A tryptophan, followed by two prolines at the very end of the chain, is the most distinctive residue around this site on pyridoxamine 5'-phosphate oxidase from Streptomyces. The site itself is mostly a face of strands with adjoining loops, and the binder is a three-helix minibinder of 72 residues.

Target sequence: MYRNDGFLELGRQECLRRLSTADVGRVVFTRDALPAVLPVHFSVDGDGAVLLRTSAASEMARAVDGAVIAFEADEVDAAAHSGWSVVVTGPASVVTDPVDRQRLIRTGPRSWVARPADLFVRIEPELVTGHELRGGQDSYGVSWPP

Starting design: MEPLTPDEQKELSALVVRAVAAMLELAARDGDWDGFMEQLARLAALGERAKRGDRGAIDDIREMVRELRERI

In silico complex, binder last:
């Protein structure tokens, strides 16, 4: 049941737009049926897919290829009582096509350590959900620039 | 108990992921990280049973996902 006491449910396109303003989030996957959650650097491509960059030695890449995984990102400003969170759930695959890989090296997610052997994982946005927290009660004459 | 088939393993993995995703959405919305940790522990216990072939645990995870989605 949706509740709107300070929360707005975001539509799919607004969720993807909000994701495009951030570059770090959390990937959710399983290892041997147990949940795992890791921080990751990401980007969103023009089709709305989430792109992760991970090391070629990473067990995460092996665990996620061909599996349903989830991704969450948020930005919260506690002082302004504002922010958003978005969750993307869908099938993931390791990007193997050399042309796509070269494009992602140029325009995709950043690496915290630049490594030519990194892998890219693409998450299809099968389910996209999100909420916006709207601060409405703390505007005592404050002119707030962005 | 019979081992899970490959299709059942795939379903279990997807259910676990969907449960955590829903728990994250609620925790971030509500600021209830103690509740998140409690649900995560419950899910992990169900996942261990399901991994060993307990199909009742898979059904319990399905119900958990349904209940979490209703609260969003």
């Amino acid at each position: 049941m949706y509740r709107n006491d300070g929360f707005l449910e975001l539509g799919r396109q607004e969720c993807l737009r909000r994701l495009s303003t951030a570059d770090v989030g959390r990937v959710v996957f399983t290892r041997d049926a147990l949940p795992a959650v890791l921080p990751v650097h990401f980007s969103v491509d023009g089709d709305g897919a989430v792109l992760l960059r991970t090391s070629a030695a990473s067990e995460m890449a092996r665990a996620v290829d061909g599996a349903v995984i989830a991704f969450e990102a948020d930005e919260v400003d506690a002082a302004a009582h504002s922010g958003w969170s978005v969750v993307v759930t869908g099938p993931a695959s390791v990007v193997t096509d050399p042309v796509d890989r070269q494009r992602l090296i140029r325009t995709g997610p950043r690496s915290w350590v630049a490594r030519p052997a990194d892998l890219f994982v693409r998450i299809e946005p099968e389910l996209v959900t999100g909420h916006e927290l709207r601060g409405g009660q703390d505007s005592y004459g404050v002119s707030w620039p962005p | 108990m019979e081992p899970l088939t490959p299709d059942e393993q795939k379903e279990l993995s997807a259910l676990v992921v969907r449960a955590v995703a829903a728990m994250l959405e609620l925790a971030a919305r509500d600021g209830d990280w103690d509740g998140f940790m409690e649900q995560l522990a419950r899910l992990a216990a169900l996942g261990e049973r399901a991994k060993r072939g307990d199909r009742g645990a898979i059904d319990d995870i399905r119900e958990m996902v349904r209940e979490l989605r209703e609260r969003i």

All structures and binding changes here are computed, not measured in the lab. Each variant is built on the incumbent, the best design so far, and compared with it. Swapped residues belong to the binder, and the residues they touch belong to the target.

The first swap is arginine 71 to serine, in helix 3, where the arginine has no steady target contact. The variant is predicted to bind about as strongly as the incumbent, which stays. Serine makes no steady contact either, so the interface probably changes little.

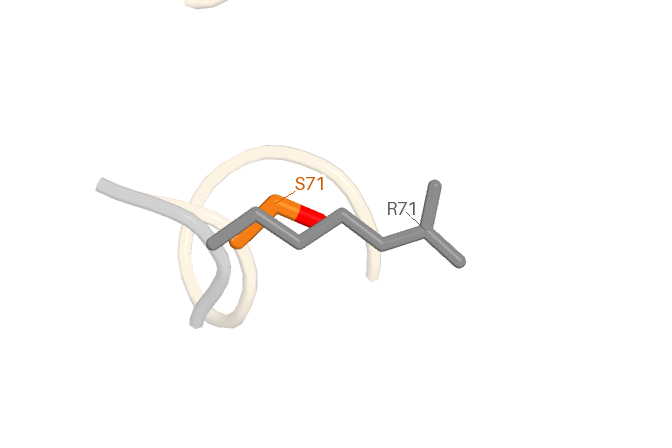
Arginine 71 to serine, with no target residue near enough to draw; close-ups show old side chains gray, new ones orange and target residues blue. The close-ups each come from a single predicted structure, whose polar contacts are dashed; some don't hold up in repeat predictions, and the text doesn't count them.

Next come valine 17 to isoleucine, alanine 21 to leucine, leucine 40 to valine and lysine 51 to phenylalanine. Val17 nestles among Val28, Phe29, Val68, Ile69 and Ala70, and Ala21 grazes Val87. Leu40 rests on Pro35, and Lys51 forms a salt bridge with the target's Asp32. Given these swaps, expected binding is diminished. No reliable pose emerges; crowding beneath helix 1 and the missing charge pair are both plausible causes.

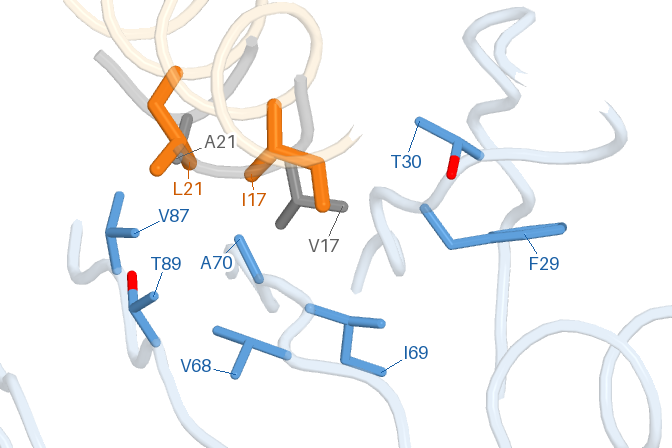
Valine 17 to isoleucine and alanine 21 to leucine, near target Phe29, Val68, Ala70 and Val87.

Glutamate 70 to arginine reverses a charge in helix 3 that has no regular partner on the target. In prediction it matches the incumbent and is not kept. Arginine finds no partner either. The binder's Lys51 loses its salt bridge, which suggests that this pair is dispensable.

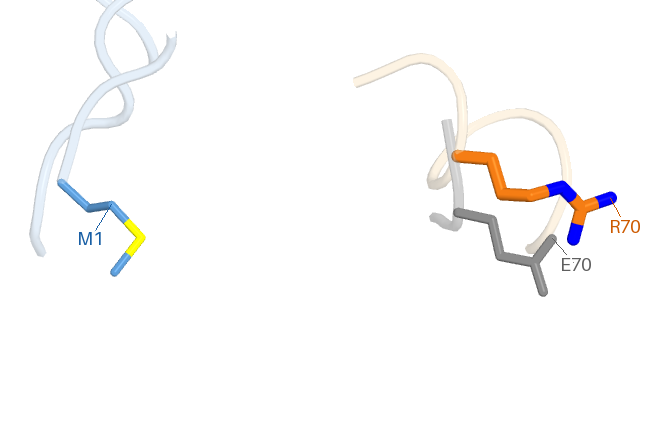
Glutamate 70 to arginine, with target Met1.

Aspartate 30 to tyrosine comes with methionine 64 to arginine. Asp30, at the end of helix 1, only brushes Phe7, and Met64 has no steady contact. The computed verdict is beneficial, and this becomes the incumbent. Tyr30 lies against Phe7, Tyr140, Gly141 and Val142, while Arg64 hydrogen-bonds to the Pro146 backbone. The binder's Met23 and Leu26 now reach Trp144, although its Val17 leaves Val68 and its Glu25 leaves His131. Engaging the target's tail probably explains the gain, but neither swap can be credited alone.

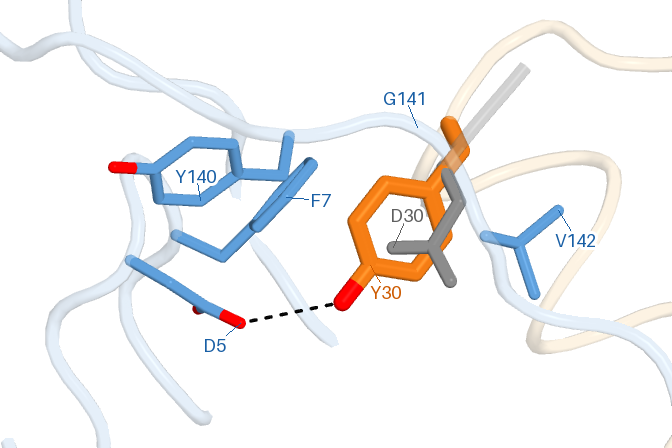
Aspartate 30 to tyrosine, near target Phe7, Tyr140, Gly141 and Val142.

Glutamate 25 to glutamine neutralizes a helix 1 residue that hydrogen-bonds to Thr129. With this swap, predicted affinity decreases. Glutamine rests on Val87 instead, without that bond, though this need not be the cause.

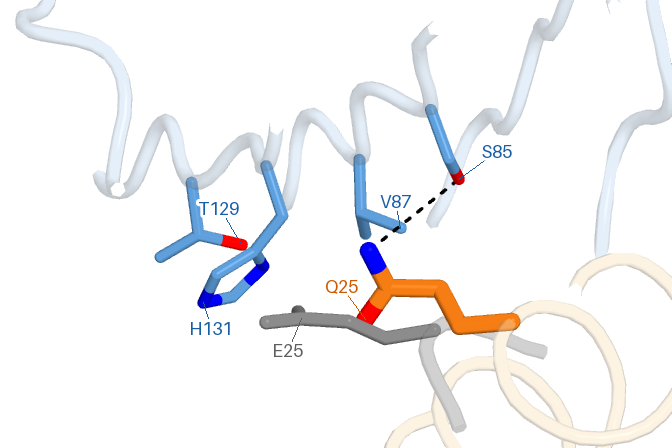
Glutamate 25 to glutamine, near target Val87, Thr129 and His131.

The next variant combines leucine 24 to tyrosine, leucine 40 to phenylalanine, arginine 42 to asparagine and arginine 64 to glutamine. The leucines meet Glu72 and Pro35 respectively, Arg42 skims the terminal prolines, and Arg64 bonds to Pro146. It is predicted to bind far less strongly than the incumbent. Its placement is uncertain; the rings may be too bulky, or the tail may need the arginines.

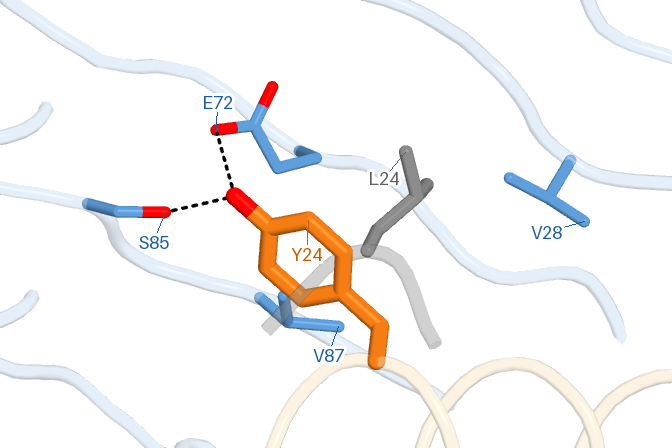
Leucine 24 to tyrosine, near target Val28, Glu72, Ser85 and Val87.

Valine 20 to tyrosine changes a helix 1 side chain that sits on Val28. Here the model expects greatly diminished binding. It cannot place the binder with confidence, and the likely reason is that a tyrosine ring has no room between helix and strand.

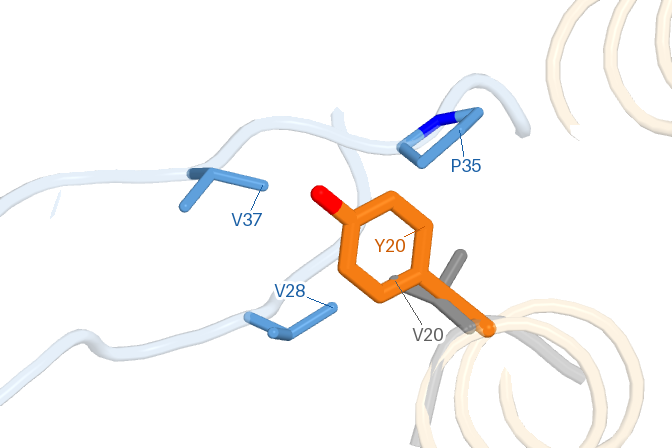
Valine 20 to tyrosine, near target Val28, Pro35 and Val37.

Glutamate 25 to asparagine is joined by aspartate 32 to lysine, phenylalanine 36 to asparagine and glutamine 39 to glutamate. Glu25 bonds to Thr129. The binder's Asp32 touches Val142 and hydrogen-bonds to Trp144, Phe36 grazes that tryptophan, and Gln39 lies on it while bonding to the Pro145 backbone. The set falls far short of the incumbent in prediction, with no dependable pose. Disturbing the tryptophan's surroundings may be responsible: glutamate, for instance, cannot donate a hydrogen bond as glutamine does.

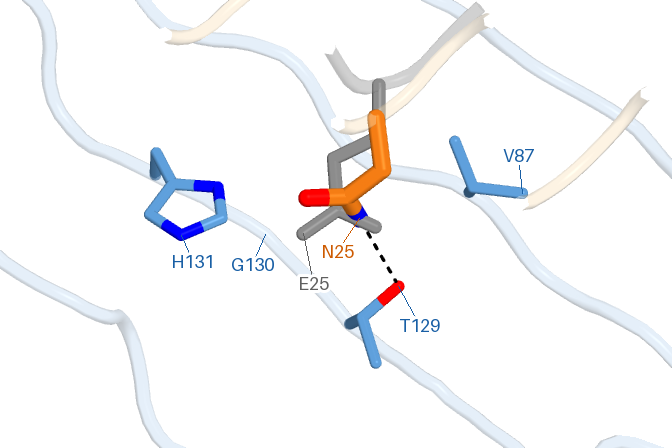
Glutamate 25 to asparagine, near target Val87, Thr129 and His131.

Another set is valine 16 to arginine, alanine 21 to isoleucine, alanine 44 to serine and arginine 64 to isoleucine. Val16 covers Thr30 and Pro35, Ala21 lightly meets Val87, Ala44 touches Pro35, and Arg64 bonds to Pro146. The modelled effect is strongly detrimental, and the pose is unresolved. Polar groups plausibly suit the nonpolar Pro35 ring poorly, though the isoleucines could also contribute.

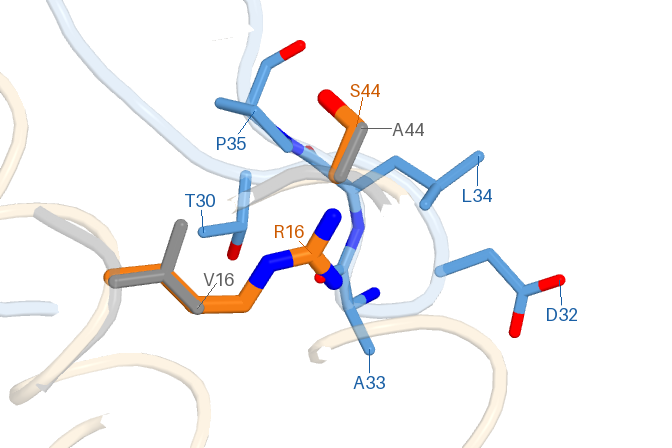
Valine 16 to arginine and alanine 44 to serine, laid onto the earlier pose near target Thr30, Leu34 and Pro35.

Glycine 35 to phenylalanine adds a ring to helix 2 where glycine just reaches Trp144. In that event, affinity is expected to fall. No trustworthy pose results, so crowding of the tryptophan is only a guess.

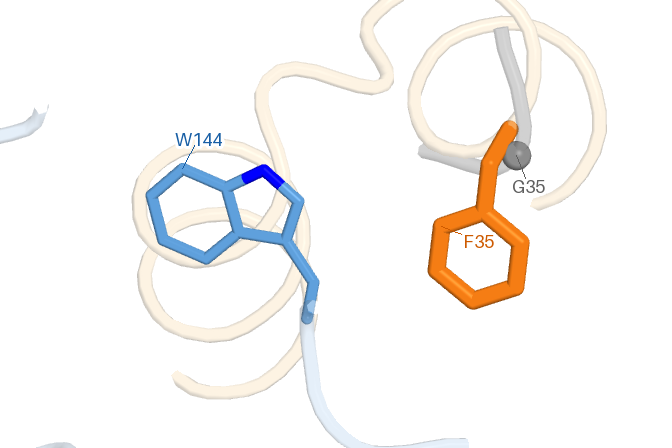
Glycine 35 to phenylalanine, beside target Trp144.

Valine 20 to alanine trims the side chain resting on Val28. Predicted binding seems about as strong as the incumbent's, and valine stays. Alanine hardly reaches Val28, but the binder's Leu43 gains Pro35. Together with the tyrosine result, this suggests a position that tolerates shrinking much better than added bulk.

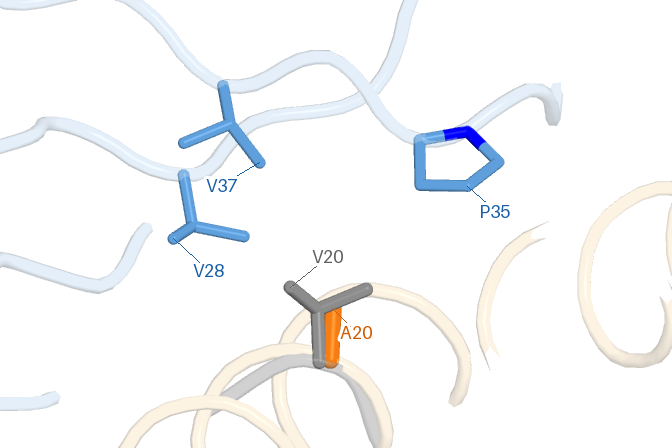
Valine 20 to alanine, near target Val28, Pro35 and Val37.

Tyrosine 30 to asparagine accompanies glycine 35 to alanine, leucine 40 to lysine and arginine 64 to leucine. Tyr30 spans Phe7 and the tail, while the others meet Trp144, Pro35 and Pro146 respectively. Expected binding is diminished, and the binder has no clear placement. Losing the ring, losing arginine's hydrogen bond or putting a charge against Pro35 could each explain it.

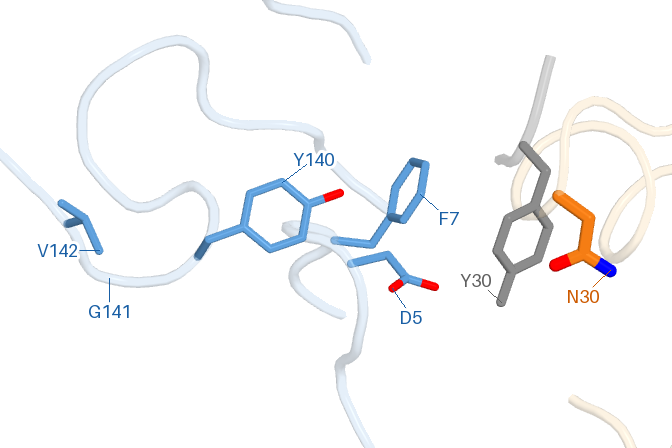
Tyrosine 30 to asparagine, near target Phe7, Tyr140 and Val142.

Glutamate 25 to threonine shortens the residue bonded to Thr129. Its predicted standing equals the incumbent's, so it is not adopted. Threonine only skims Val87, Thr129 and His131, and the binder's Ala14 picks up Val68. Neither the bond nor the charge appears essential, which leaves glutamine's earlier loss unexplained.

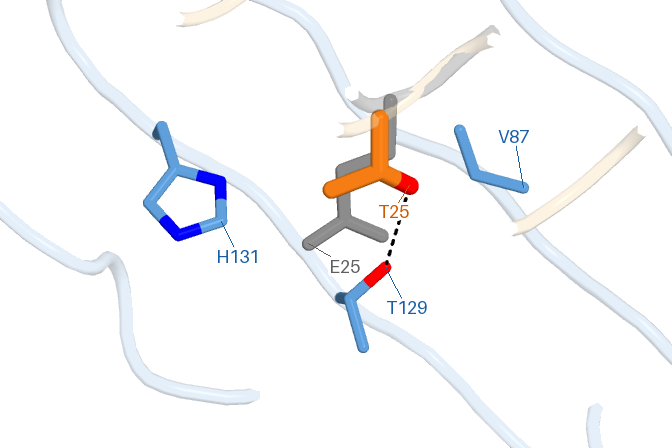
Glutamate 25 to threonine, near target Val87, Thr129 and His131.

Tyrosine 30 to phenylalanine is tried with phenylalanine 36 to glutamate, glutamate 48 to arginine and lysine 51 to glutamate. Tyr30 contacts Phe7 and the tail, Phe36 brushes Trp144, Glu48 leans on Leu34, and Lys51 lies along the target's Asp32 and Ala33. The computed verdict is severely detrimental, with no settled pose. Glu51 may repel that aspartate, and Glu36 may destabilize the binder's fold; the tyrosine hydroxyl's role is not isolated.

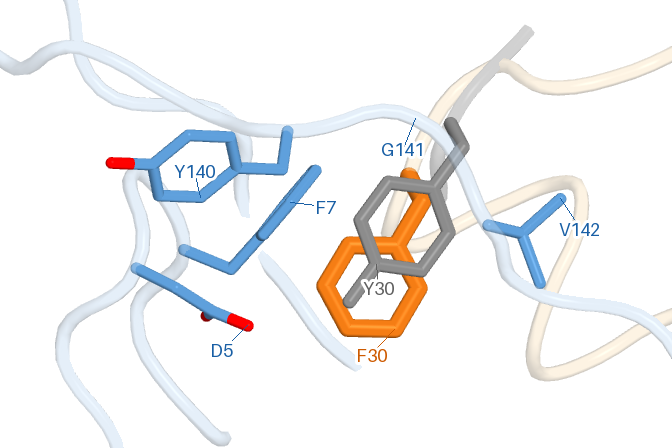
Tyrosine 30 to phenylalanine, laid onto the earlier pose near target Phe7, Tyr140 and Val142.

Serine 13 to asparagine, glutamate 25 to glutamine, arginine 29 to histidine and arginine 71 to serine come together. Ser13 bonds to Thr30, Glu25 bonds to Thr129, and Arg29 touches Phe7 and His131. In this incumbent, Arg71 bonds to the Ser143 backbone and touches Pro145. Predicted affinity increases, and all four are carried forward.

Asn13 keeps the Thr30 bond, Gln25 rests on Val87, His29 meets Gly6, Phe7 and Leu133, and Ser71 grazes Ser143. The binder's Val17, Ala21 and Leu24 gain contact with Val28, Val87 and Arg26 respectively. Helix 1 may be seated more closely, but no single swap earns the credit. Since Gln25 alone was unfavorable, it is either context-dependent or offset by the others.

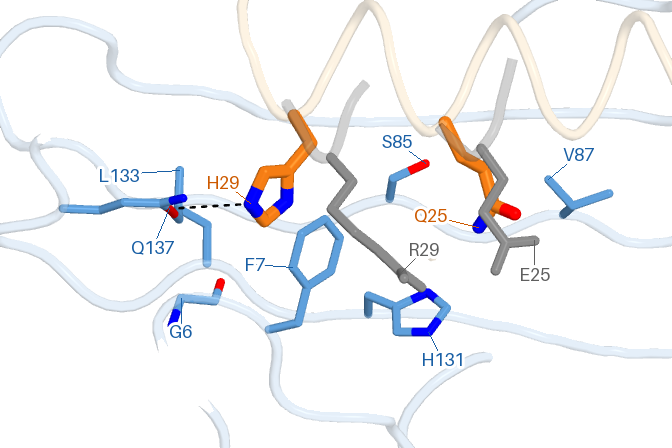
Arginine 29 to histidine and glutamate 25 to glutamine, near target Phe7, Val87, His131 and Leu133.

Glycine 47 to alanine adds a methyl group in helix 2, where glycine scarcely meets Ala33. The variant is predicted to bind far more strongly and becomes the incumbent. Ala47 presses on Leu34, and the binder's Trp33 gains Arg26. The methyl probably fills a small nonpolar gap, and alanine also favors a helix more than glycine does.

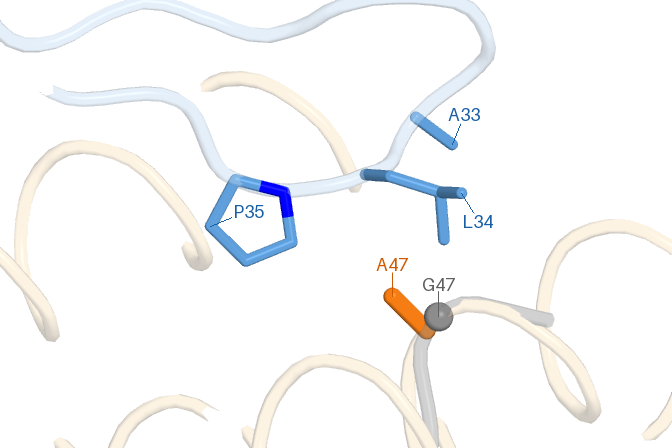
Glycine 47 to alanine, near target Ala33, Leu34 and Pro35.

Methionine 23 to valine is paired with glutamate 67 to arginine; the old residues lie on Trp144 and Pro145 respectively. Given both, the model expects weaker binding. The new residues keep those partners, and the binder's Asp32 adds contact with Trp144. However, its Ala28, Trp33 and Leu43 lose Asp74, Arg26 and Pro35, suggesting a looser fit elsewhere.

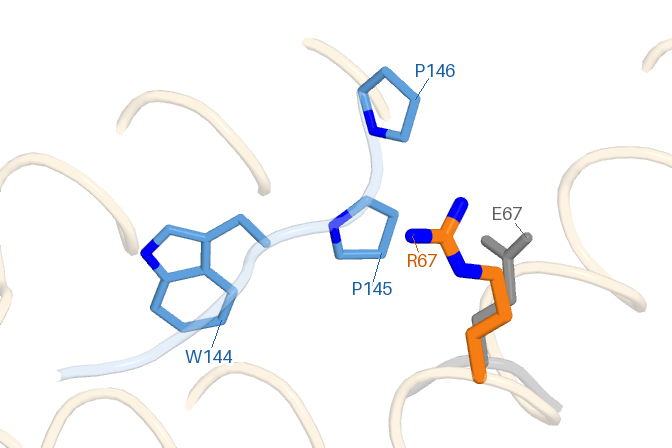
Glutamate 67 to arginine, near target Trp144, Pro145 and Pro146.

Valine 16 to proline comes with valine 20 to isoleucine, leucine 43 to glutamate and arginine 64 to glutamine. Val16 covers Thr30 and Pro35, Val20 sits on Val28, Leu43 touches Pro35, and Arg64 holds the terminal prolines. The set badly underperforms the incumbent in prediction and yields no credible pose. A helix-breaking proline and a charge against Pro35 are likely liabilities, though they cannot be separated from the other swaps.

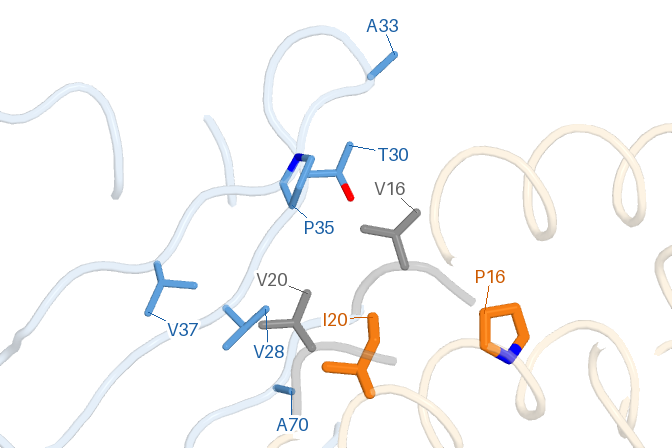
Valine 20 to isoleucine and valine 16 to proline, near target Val28, Thr30 and Pro35.

The best design overall is the Ala47 variant, which also carries Asn13, Gln25, His29, Tyr30, Arg64 and Ser71. It is predicted to bind far better than the start, with a confidently modelled interface.

Final design: MEPLTPDEQKELNALVVRAVAAMLQLAAHYGDWDGFMEQLARLAALAERAKRGDRGAIDDIRERVRELRESI

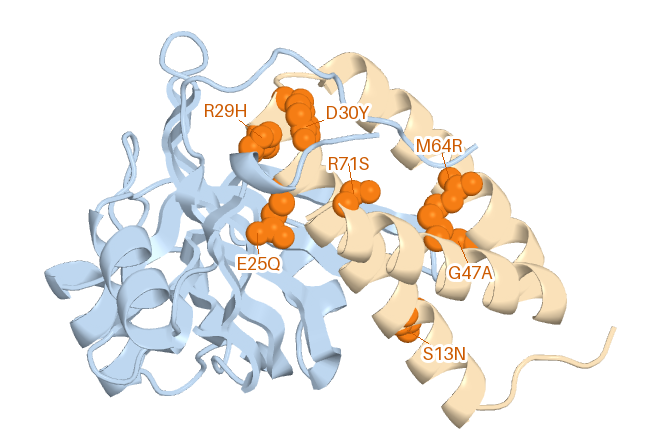
The final complex, with the target pale blue, the binder pale orange and side chains that differ from the start as orange spheres.

On the target's strands, the predictions favor compact nonpolar side chains: binder Val16, Val17, Val20 and Ala21 over the surface around Val28, with Asn13 hydrogen-bonding to Thr30. Binder Leu40, Leu43 and Ala44 cover Pro35, and Ala47 against Leu34 is the clearest single gain.

At Phe7 and the tail, they favor rings at binder positions 29 and 30, Met23 and Leu26 against Trp144, and hydrogen bonds from binder Asp32, Gln39 and Arg64. This evidence comes from grouped swaps, so it supports the arrangement more than any one residue.

The predictions argue against large rings at binder positions 20 and 35. Less certainly, they also disfavor charges facing Pro35, proline within helix 1 and replacing Arg64.